# Reading a Nanobody Interface on a Lipocalin-like Domain

The target is a lipocalin-like domain-containing protein from Paenibacillus; the sequence shown may be one domain of it.

Target: MKQLQKEVFGIWRHSYEEDDEDITVFRPAGYSFAPSRGRDRLEIKPDGTFERSVPARGDGLDTISGEWKLEENNQIKFNYDSKGSSPQKVEITECSDDILKVRKV

The binder is a nanobody, a single antibody domain that usually binds through three loops, CDR1 to CDR3.

Starting design: EVQLVESGGGVVQPGGSLRLSCVASRIILNSSVYAWYRQTPGNQRDWLATIFPDGETYYADSVKGRFTVSRDNAKNTVYLQMNSLRPEDTALYYCRDFYDLYWGQGTLVTVSS

Structure prediction before any mutation:
């Protein structure tokens, strides 16, 4: 069983240019992104919580949060705080200090 | 599901120390992430510390320098060493295995003169 790598903690920005089929690619907040209208933010925290932020209309951000847990096969399950939001599971296919790749499960 | 049993709580004077234990019933401890939390009545659980399989640790600012989390994989046990205890550390203390969504009963720590 693969172990969760500590590099997963931190702030990740969606690098949609690198997405491929069911693989979603994130880069660290300091990555040199091409100009964009907005990029989703994902923060996975050592306290067992996570936050996702998307650009809102206007100049703000819409932030959603919840708790994460480990699953077998190098997967993470995100349980959102908001009612009516279904849990999301992803498989971590690649994780280092400069890239995070996940597959929806 | 993994079942965790917290122990080691008690009554201690301000400035004292306690070591809490968290024993896993049957899981491969060396592959999981563990954390300690505490809770007072009427409040949400506060995160205190997290320990990774490779021994890396993270601490909340409120306990950094006073609390130390460690693990002994041979005993399926995670420890929280609490030093320089203060009255505000009085709480029910929980551990969590990140493969688990459930909370145990916790172990009570009371810091009073």
């Amino acid at each position: 069983m693969k172990q969760l790598q500590k590099e997963v903690f931190g702030i990740w920005r969606h690098s949609y240019e690198e997405d491929d089929e069911d693989i979603t690619v994130f880069r660290p907040a300091g990555y040199s992104f091409a100009p964009s209208r907005g990029r989703d933010r994902l923060e996975i925290k050592p306290d067992g919580t996570f936050e996702r932020s998307v650009p809102a209309r206007g100049d703000g951000l819409d932030t959603i949060s919840g708790e994460w847990k480990l699953e077998e096969n190098n997967q993470i399950k995100f349980n959102y705080d908001s009612k009516g939001s279904s849990p999301q599971k992803v498989e971590i296919t690649e994780c280092s200090d400069d890239i995070l790749k996940v597959r929806k499960v | 599901e993994v079942q965790l049993v917290e122990s080691g709580g008690g009554v201690v004077q301000p400035g004292g120390s306690l070591r809490l234990s968290c024993v896993a019933s049957r899981i491969i401890l060396n592959s999981s992430v563990y954390a300690w939390y505490r809770q007072t009545p009427g409040n949400q659980r506060d995160w205190l510390a997290t320990i990774f399989p490779d021994g890396e640790t993270y601490y909340a600012d409120s306990v950094k320098g006073r609390f130390t989390v460690s693990r002994d994989n041979a005993k399926n046990t995670v420890y929280l060493q609490m030093n320089s205890l203060r009255p505000e550390d009085t709480a029910l203390y929980y551990c969590r295995d990140f493969y688990d969504l459930y909370w145990g009963q916790g172990t009570l720590v009371t810091v009073s003169s």

Both chains are numbered sequentially, so positions differ from standard antibody schemes. Structures and binding effects here are computed inferences, not laboratory observations.

## How the starting design sits

CDR2 covers the target's N-terminal segment. The binder's Phe52 lies against target Gln5, Lys6 and Phe9, Pro53 against Gln3, and Glu56 forms a salt bridge with Lys6. Thr50 hydrogen-bonds through its side chain to the backbone of target Pro46, and Tyr58 touches Phe9 and Pro46. CDR3 runs along a target strand: Arg96 pairs with Glu67, Phe98 covers Gly48, Trp68 and Leu70, Tyr99 bonds to Lys69 through its own backbone, and Leu101 rests on Lys69. From CDR1, Val33 meets Leu70. Framework residues Tyr37 and Trp47 sit near Pro46 and Asp47. This design is the first baseline.

## The CDR2 tip and the base of CDR1

Round 1 tests P53I/D54N. The variant is far inferior by the score, and the baseline stands. Pro53 touches target Gln3, while Asp54 has no steady partner. The model gives no trustworthy placement for the variant, so the contacts leave the result unexplained.

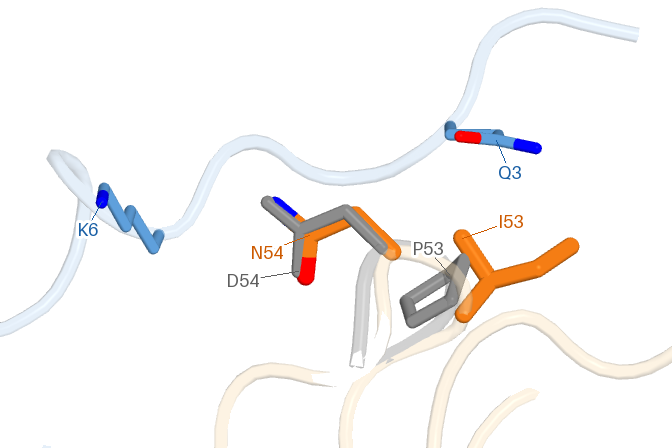
P53I/D54N laid onto the earlier design's pose, near target Gln3 and Lys6; the old side chains are gray, the new ones orange and the target's residues blue. Dashes in these pictures mark polar contacts in a single prediction; the text follows the consensus of the predictions, so the two can differ.

Round 2 tests I28L/V33I/D54N/Y58V. This one is superior by the score and becomes the baseline, carrying all four replacements. Ile33 now reaches target Leu4 and Trp68 as well as Leu70; Val58 keeps Phe9 and Pro46 and adds Lys6. Positions 28 and 54 have no steady contact before or after, and the binder's Glu56 now lies close to the like-charged Glu7. Extra apolar contact at position 33 may help, but the four effects cannot be separated.

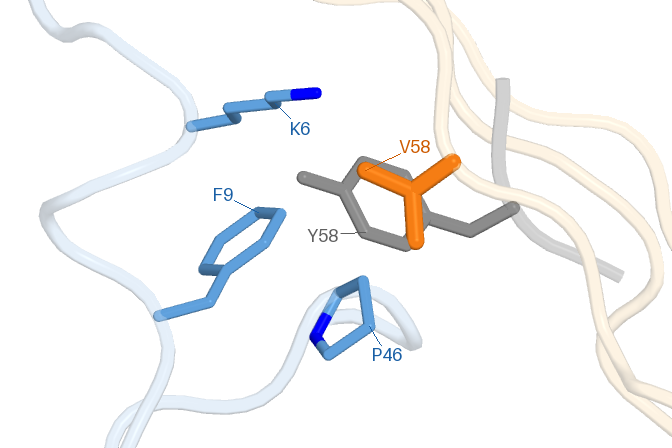
Y58V beside target Lys6, Phe9 and Pro46.

## CDR3 along the target strand

Round 3 tests R96Q/Y99L. The pair is much less likely to bind, by the model, so the baseline stays. Before the change, Arg96 pairs with target Glu67, and Tyr99 touches Leu70 and Glu71 while its backbone bonds to Lys69. No reliable pose follows. Glutamine's lack of charge may matter, since it cannot replace the salt bridge, but Y99L is not ruled out as a cause.

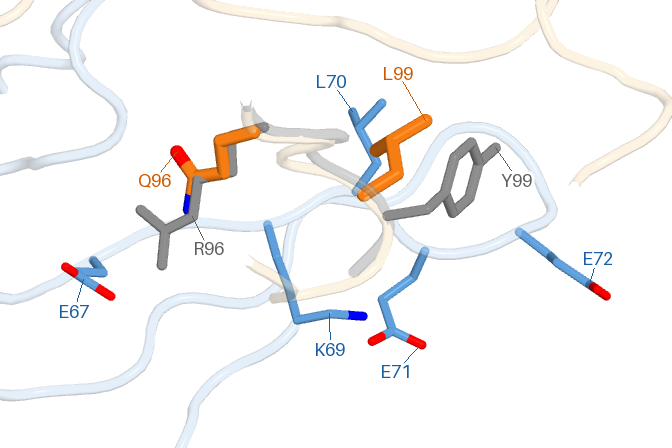
Y99L/R96Q laid onto the earlier design's pose, near target Glu67, Lys69, Leu70, Glu71 and Glu72.

Round 4 tests F98L/L101G. Together they are predicted to impair binding, and the baseline is kept. Leu98 holds its backbone pairing with target Leu70 but packs only on Trp68, giving up Gly48 and Leu70. Gly101 hardly meets Lys69, and Tyr99 loses its backbone bond there. Reduced side-chain size at both positions is a likely reason.

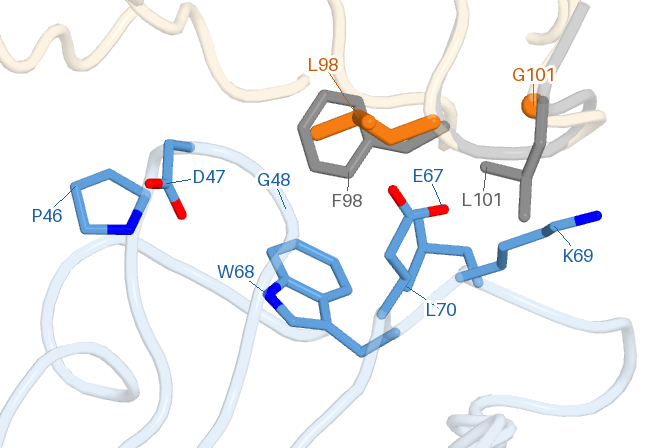
F98L/L101G near target residues Pro46 to Gly48 and Glu67 to Leu70.

Round 5 tests T50I/F52Y/R96Q/L101F. The set is inferior by the score; nothing is carried forward. The binder takes a different pose: Ile50 touches target Pro55, Tyr52 hydrogen-bonds to Asp62 and to the backbone of Pro55, Gln96 merely grazes Asp40 and Arg52, and Phe101 lies among Leu42, Arg52, Phe78, Gln88 and Val90. One possible factor is that isoleucine cannot make Thr50's side-chain hydrogen bond to Pro46, though four changes at once leave this open.

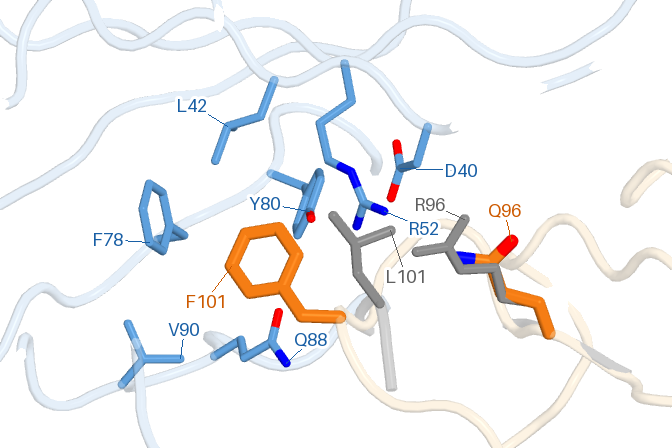
L101F/R96Q, with the old binder laid onto the new pose, near target Asp40, Leu42, Arg52, Phe78, Tyr80, Gln88 and Val90.

Round 6 tests F52Q/P53H/F98L/Y99H. The modelled interaction gets much weaker, and the baseline remains. Gln52 swaps Gln5, Lys6 and Phe9 for Gln3 and Leu4, with a hydrogen bond to Leu4's backbone. His53 only skims Met1 and Gln3, Leu98 no longer packs on Leu70, and His99 loses both Glu71 and the backbone bond to Lys69. Elsewhere, Trp47 drops its bond to Pro46's backbone and Glu56 leaves Lys6 and Glu7, while Asn54 gains a hydrogen bond to Gln3. Trading apolar Phe52 for a polar side chain probably costs something, but no single change can be blamed.

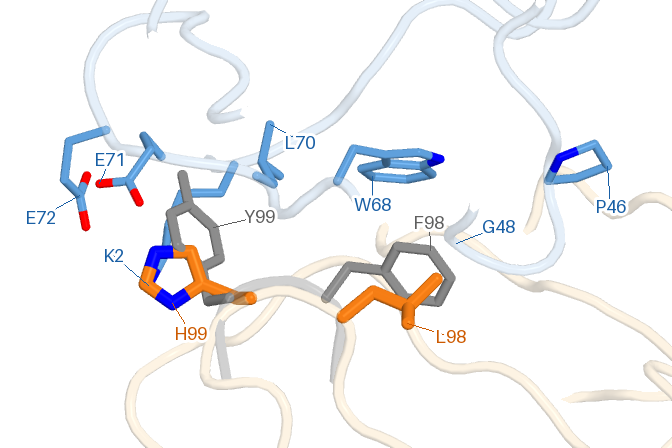
F98L/Y99H near target Lys2, Pro46, Gly48, Trp68, Leu70, Glu71 and Glu72.

Round 7 tests F98I alone. It is predicted to be strongly deleterious, so Phe98 stays. The phenylalanine covers target Gly48, Trp68 and Leu70; with isoleucine the model settles on no dependable pose. Isoleucine is smaller and not aromatic, which may suit the surface around Trp68 less well.

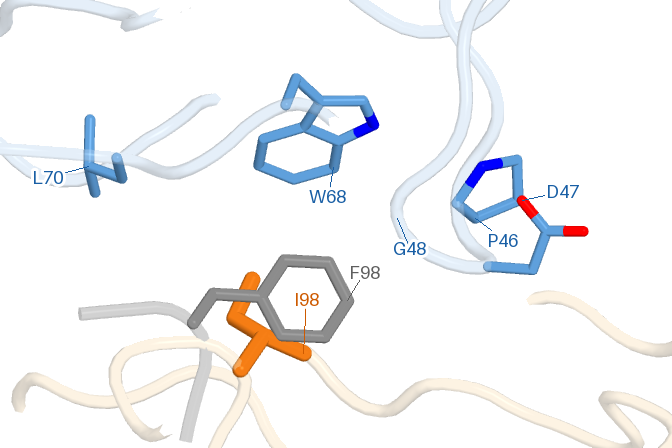
F98I near target Pro46, Asp47, Gly48, Trp68 and Leu70.

## The CDR1 edge and the CDR2 surface

Round 8 tests S31E. This variant is far less likely to bind, by the model, and the baseline stands. Ser31 lightly touches target Gln3 and Leu70, whereas Glu31 has no steady partner. The pose shifts, and Tyr99 loses Glu71. A charged side chain may be a poor neighbour for apolar Leu70.

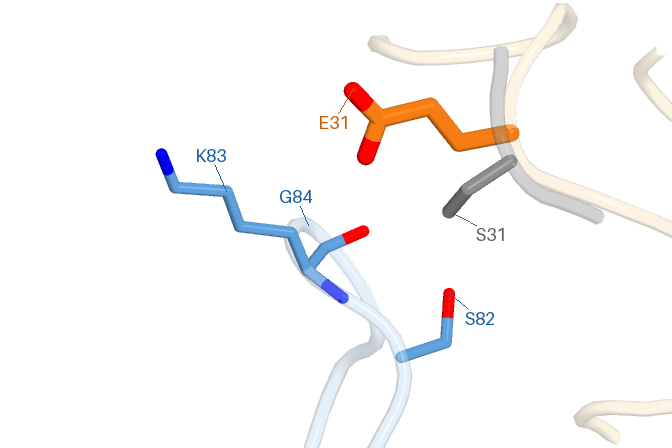
S31E, with the old binder laid onto the new pose, near target Ser82, Lys83 and Gly84.

Round 9 tests P53L. It is predicted to be neutral, and the baseline is unchanged. Leu53 brushes target Gln3 and Leu4 where Pro53 packs on Gln3. The pose moves a little; Tyr37 loses packing on Asp47, and Phe98 on Leu70. The contacts do not show what offsets these losses.

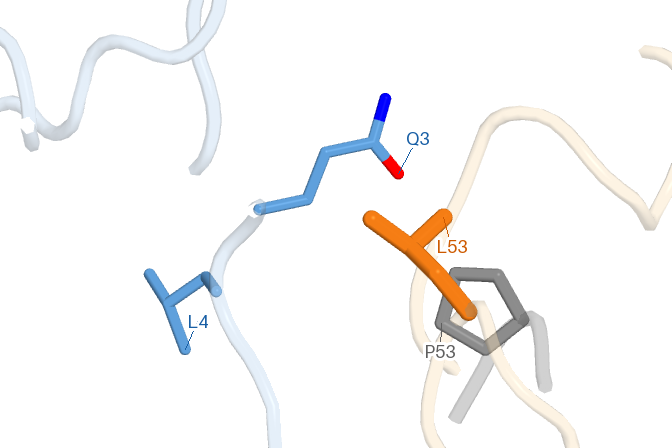
P53L near target Gln3 and Leu4.

Round 10 tests F52N. The single replacement is inferior by the score and is dropped. Phe52 lies on target Gln5, Lys6 and Phe9; in the variant's different pose, Asn52 instead hydrogen-bonds to the backbone of Arg37. A small polar side chain probably cannot supply the apolar contact Phe52 offers Phe9.

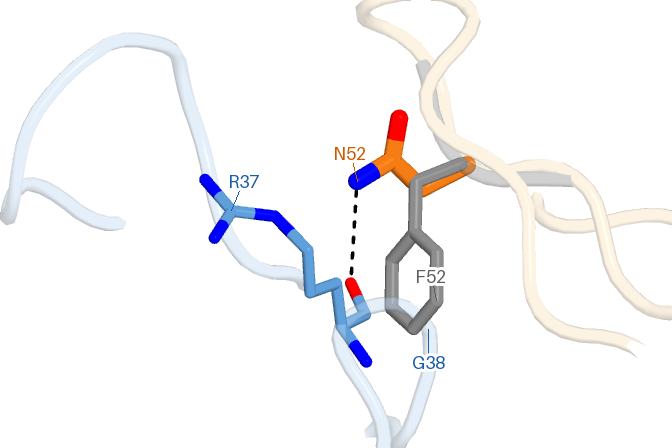
F52N, with the old binder laid onto the new pose, near target Arg37 and Gly38.

Round 11 tests S31D/Y99P. The pair is predicted to impair binding severely, and neither change is kept. The model finds no firm pose. Proline restricts the backbone at position 99, just where the binder's backbone bonds to target Lys69; that may contribute, though S31D could too.

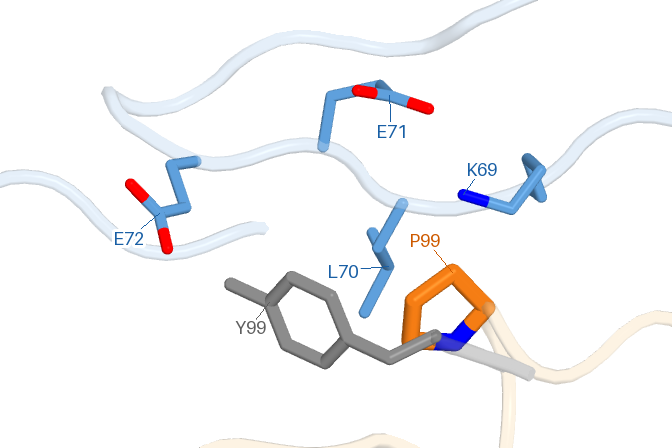
Y99P laid onto the earlier design's pose, near target Lys69, Leu70, Glu71 and Glu72.

## Charge in CDR2 and CDR3

Round 12 tests E56D/Y99R. The modelled interaction gets stronger, and both replacements join the baseline. Asp56 still packs on target Lys6 but no longer crowds Glu7. Arg99 keeps the backbone bond to Lys69 and the packing on Leu70, though not on Glu71, and Phe98 loses Leu70. Easing the like-charge approach to Glu7 may help; the share owed to each change is unknown.

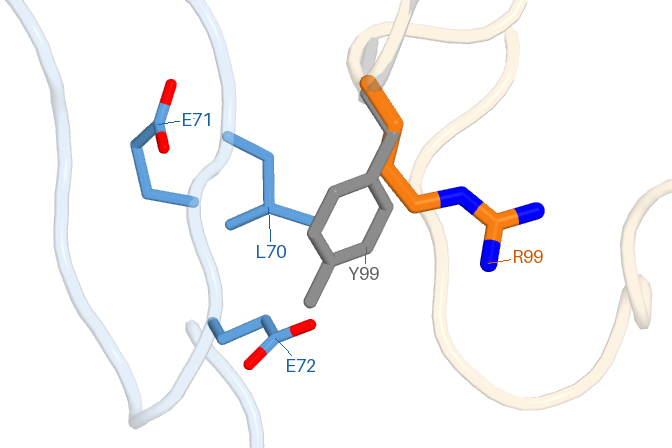
Y99R near target Leu70, Glu71 and Glu72.

Round 13 tests S31A/T50S/T57Y/R96I. The combination is far inferior by the score, and the baseline holds. Ser50 loses both the hydrogen bond to Pro46's backbone and the packing on Phe9. Ile96 has no steady partner, where Arg96 grazes Asp47, Gly48, Glu67 and Trp68. Ala31 and Tyr57 touch Leu70 and Lys6 as lightly as before. Phe52 also loses Leu4, and Val58 loses Phe9 and Pro46. Removing the positive charge near Glu67 is one plausible cost among several.

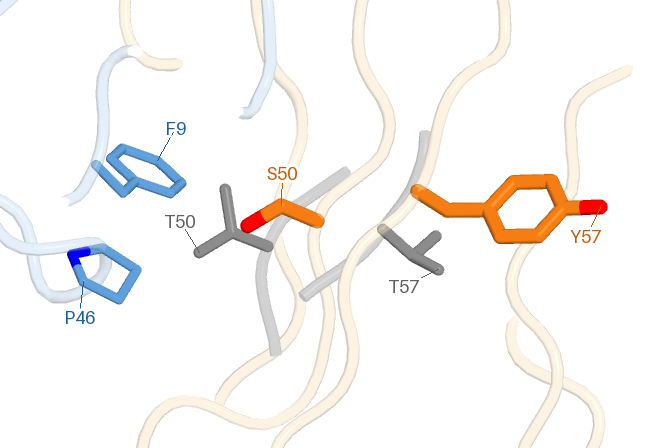
T50S/T57Y near target Phe9 and Pro46.

Round 14 tests I33V/F52W/D56N/R99F. Binding is much less likely, by the model, so none of the four is adopted. The baseline has Ile33 on target Leu4, Trp68 and Leu70, Phe52 on Leu4, Gln5, Lys6 and Phe9, Asp56 on Lys6, and Arg99 on Leu70 with its backbone bond to Lys69. The variant has no reliable pose. Asparagine's missing negative charge opposite Lys6 may contribute, but the cause cannot be isolated.

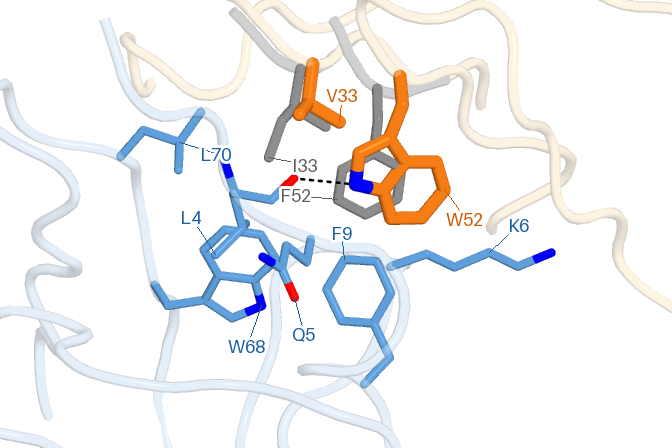
F52W/I33V near target Leu4, Gln5, Lys6, Phe9, Trp68 and Leu70.

## Position 52 and its neighbours

Round 15 tests F52Y/R96F. The pair is predicted to be highly deleterious, and the baseline stays. In a different pose, Tyr52 packs on target Pro55 and Ala56 and hydrogen-bonds to Pro55's backbone, while Phe96 moves to His14. Phenylalanine cannot offer Glu67 a positive charge, a possible part of the loss.

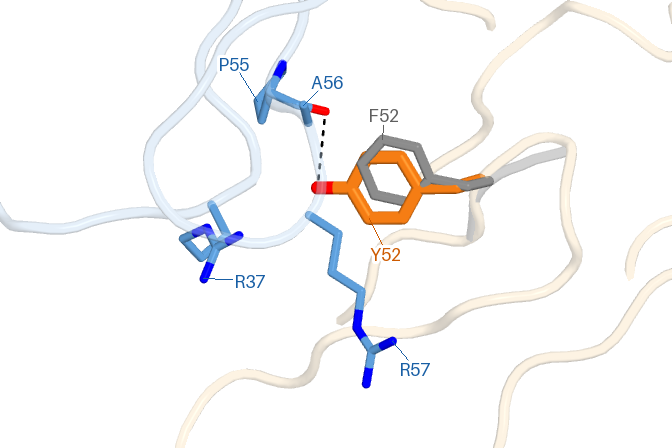
F52Y, with the old binder laid onto the new pose, near target Arg37, Pro55, Ala56 and Arg57.

Round 16 tests F52Y/D56G. Again the variant is far inferior by the score and is set aside. Tyr52 keeps target Gln5, Lys6 and Phe9 but loses Leu4, and Gly56 has no steady contact. Val58 leaves Lys6 and Phe9, and Arg99 loses its backbone bond to Lys69. Asn54 gains Gln5 and Phe98 regains Leu70. Glycine has no acidic side chain to offer Lys6, a likely cost.

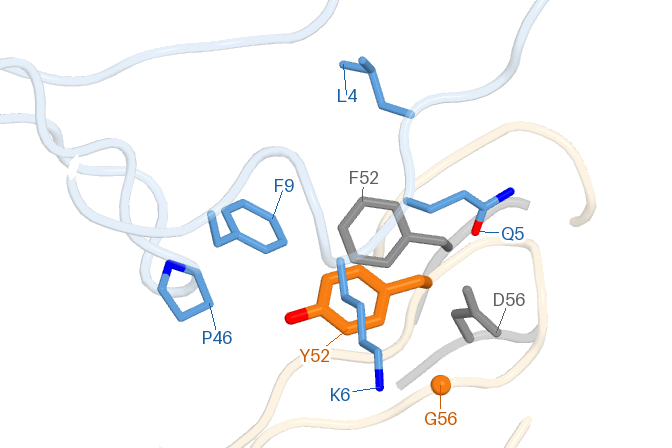
F52Y/D56G near target Leu4, Gln5, Lys6, Phe9 and Pro46.

Round 17 tests F52L. Alone, it is predicted to improve binding, and it enters the baseline. Leu52 touches the same target residues as Phe52: Leu4, Gln5, Lys6 and Phe9. Asp56 gains a side-chain hydrogen bond to Lys6's backbone, while Val58 loses Lys6. Leucine stays apolar, and the new Asp56 bond may account for some of the gain.

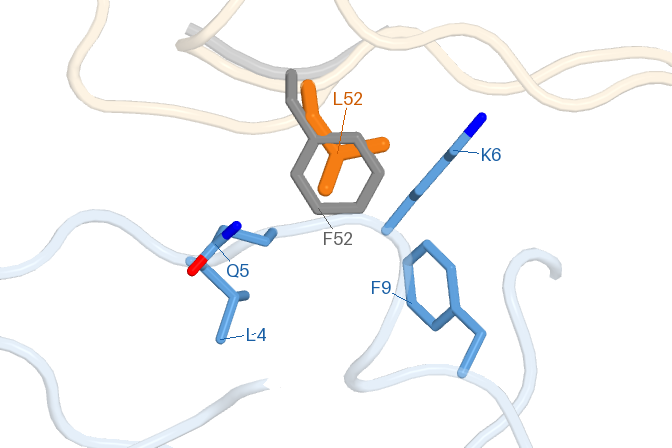
F52L near target Leu4, Gln5, Lys6 and Phe9.

Round 18 tests S32I/I33D. The modelled interaction becomes far weaker, and the baseline is retained. Ile33 packs on target Leu4 and Trp68; in a different pose, Asp33 lies on Pro55. Ser32's light touch on Leu70 also disappears. A charged side chain is probably ill suited to the apolar surface Ile33 covers, although S32I changes too.

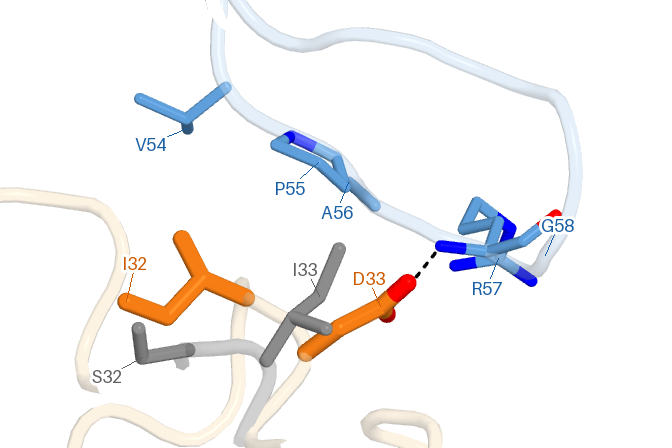
I33D/S32I, with the old binder laid onto the new pose, near target Val54, Pro55, Ala56, Arg57 and Gly58.

## The best design

The overall best is the variant from round 17. It carries I28L/V33I/F52L/D54N/E56D/Y58V/Y99R and is far superior to the starting design by the score, with a confident modelled interface.

Final design: EVQLVESGGGVVQPGGSLRLSCVASRILLNSSIYAWYRQTPGNQRDWLATILPNGDTVYADSVKGRFTVSRDNAKNTVYLQMNSLRPEDTALYYCRDFRDLYWGQGTLVTVSS

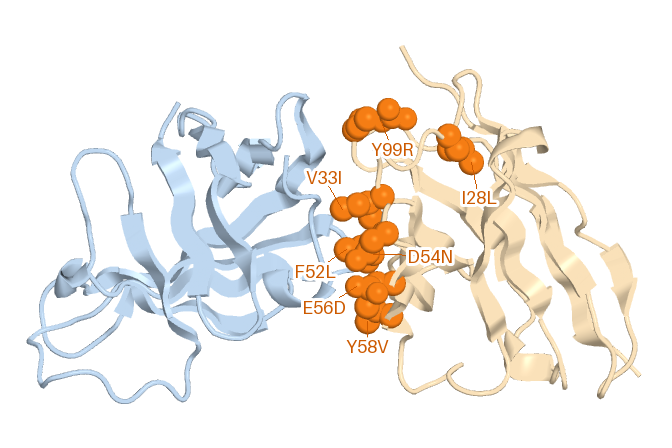
The whole final complex, with the target pale blue, the binder pale orange and the side chains that differ from the start as orange spheres.

## What this target wants from a binder

The predictions favor an apolar side chain at position 52, facing target Leu4 and Phe9. Leucine beats phenylalanine in a direct comparison and asparagine loses to it; glutamine, tyrosine and tryptophan appear only in losing combinations. Position 33 also appears to want an apolar residue, with isoleucine the best supported, though it is never tested alone.

At position 98, phenylalanine is the safest choice: isoleucine alone fares far worse, and leucine features only in losing sets. Nearby, the predictions favor keeping Arg96 opposite Glu67, Thr50 for its bond to Pro46's backbone, and Leu101 on Lys69. Every replacement at these three positions loses, but always in company.

An acid at position 56 suits Lys6, with aspartate part of a winning pair despite Glu7 nearby. Position 99 works with tyrosine or arginine, both of which keep the backbone bond to Lys69. Avoid glutamate at position 31. Position 53 tolerates leucine, while positions 28 and 54 lack steady contacts, so their value remains unclear.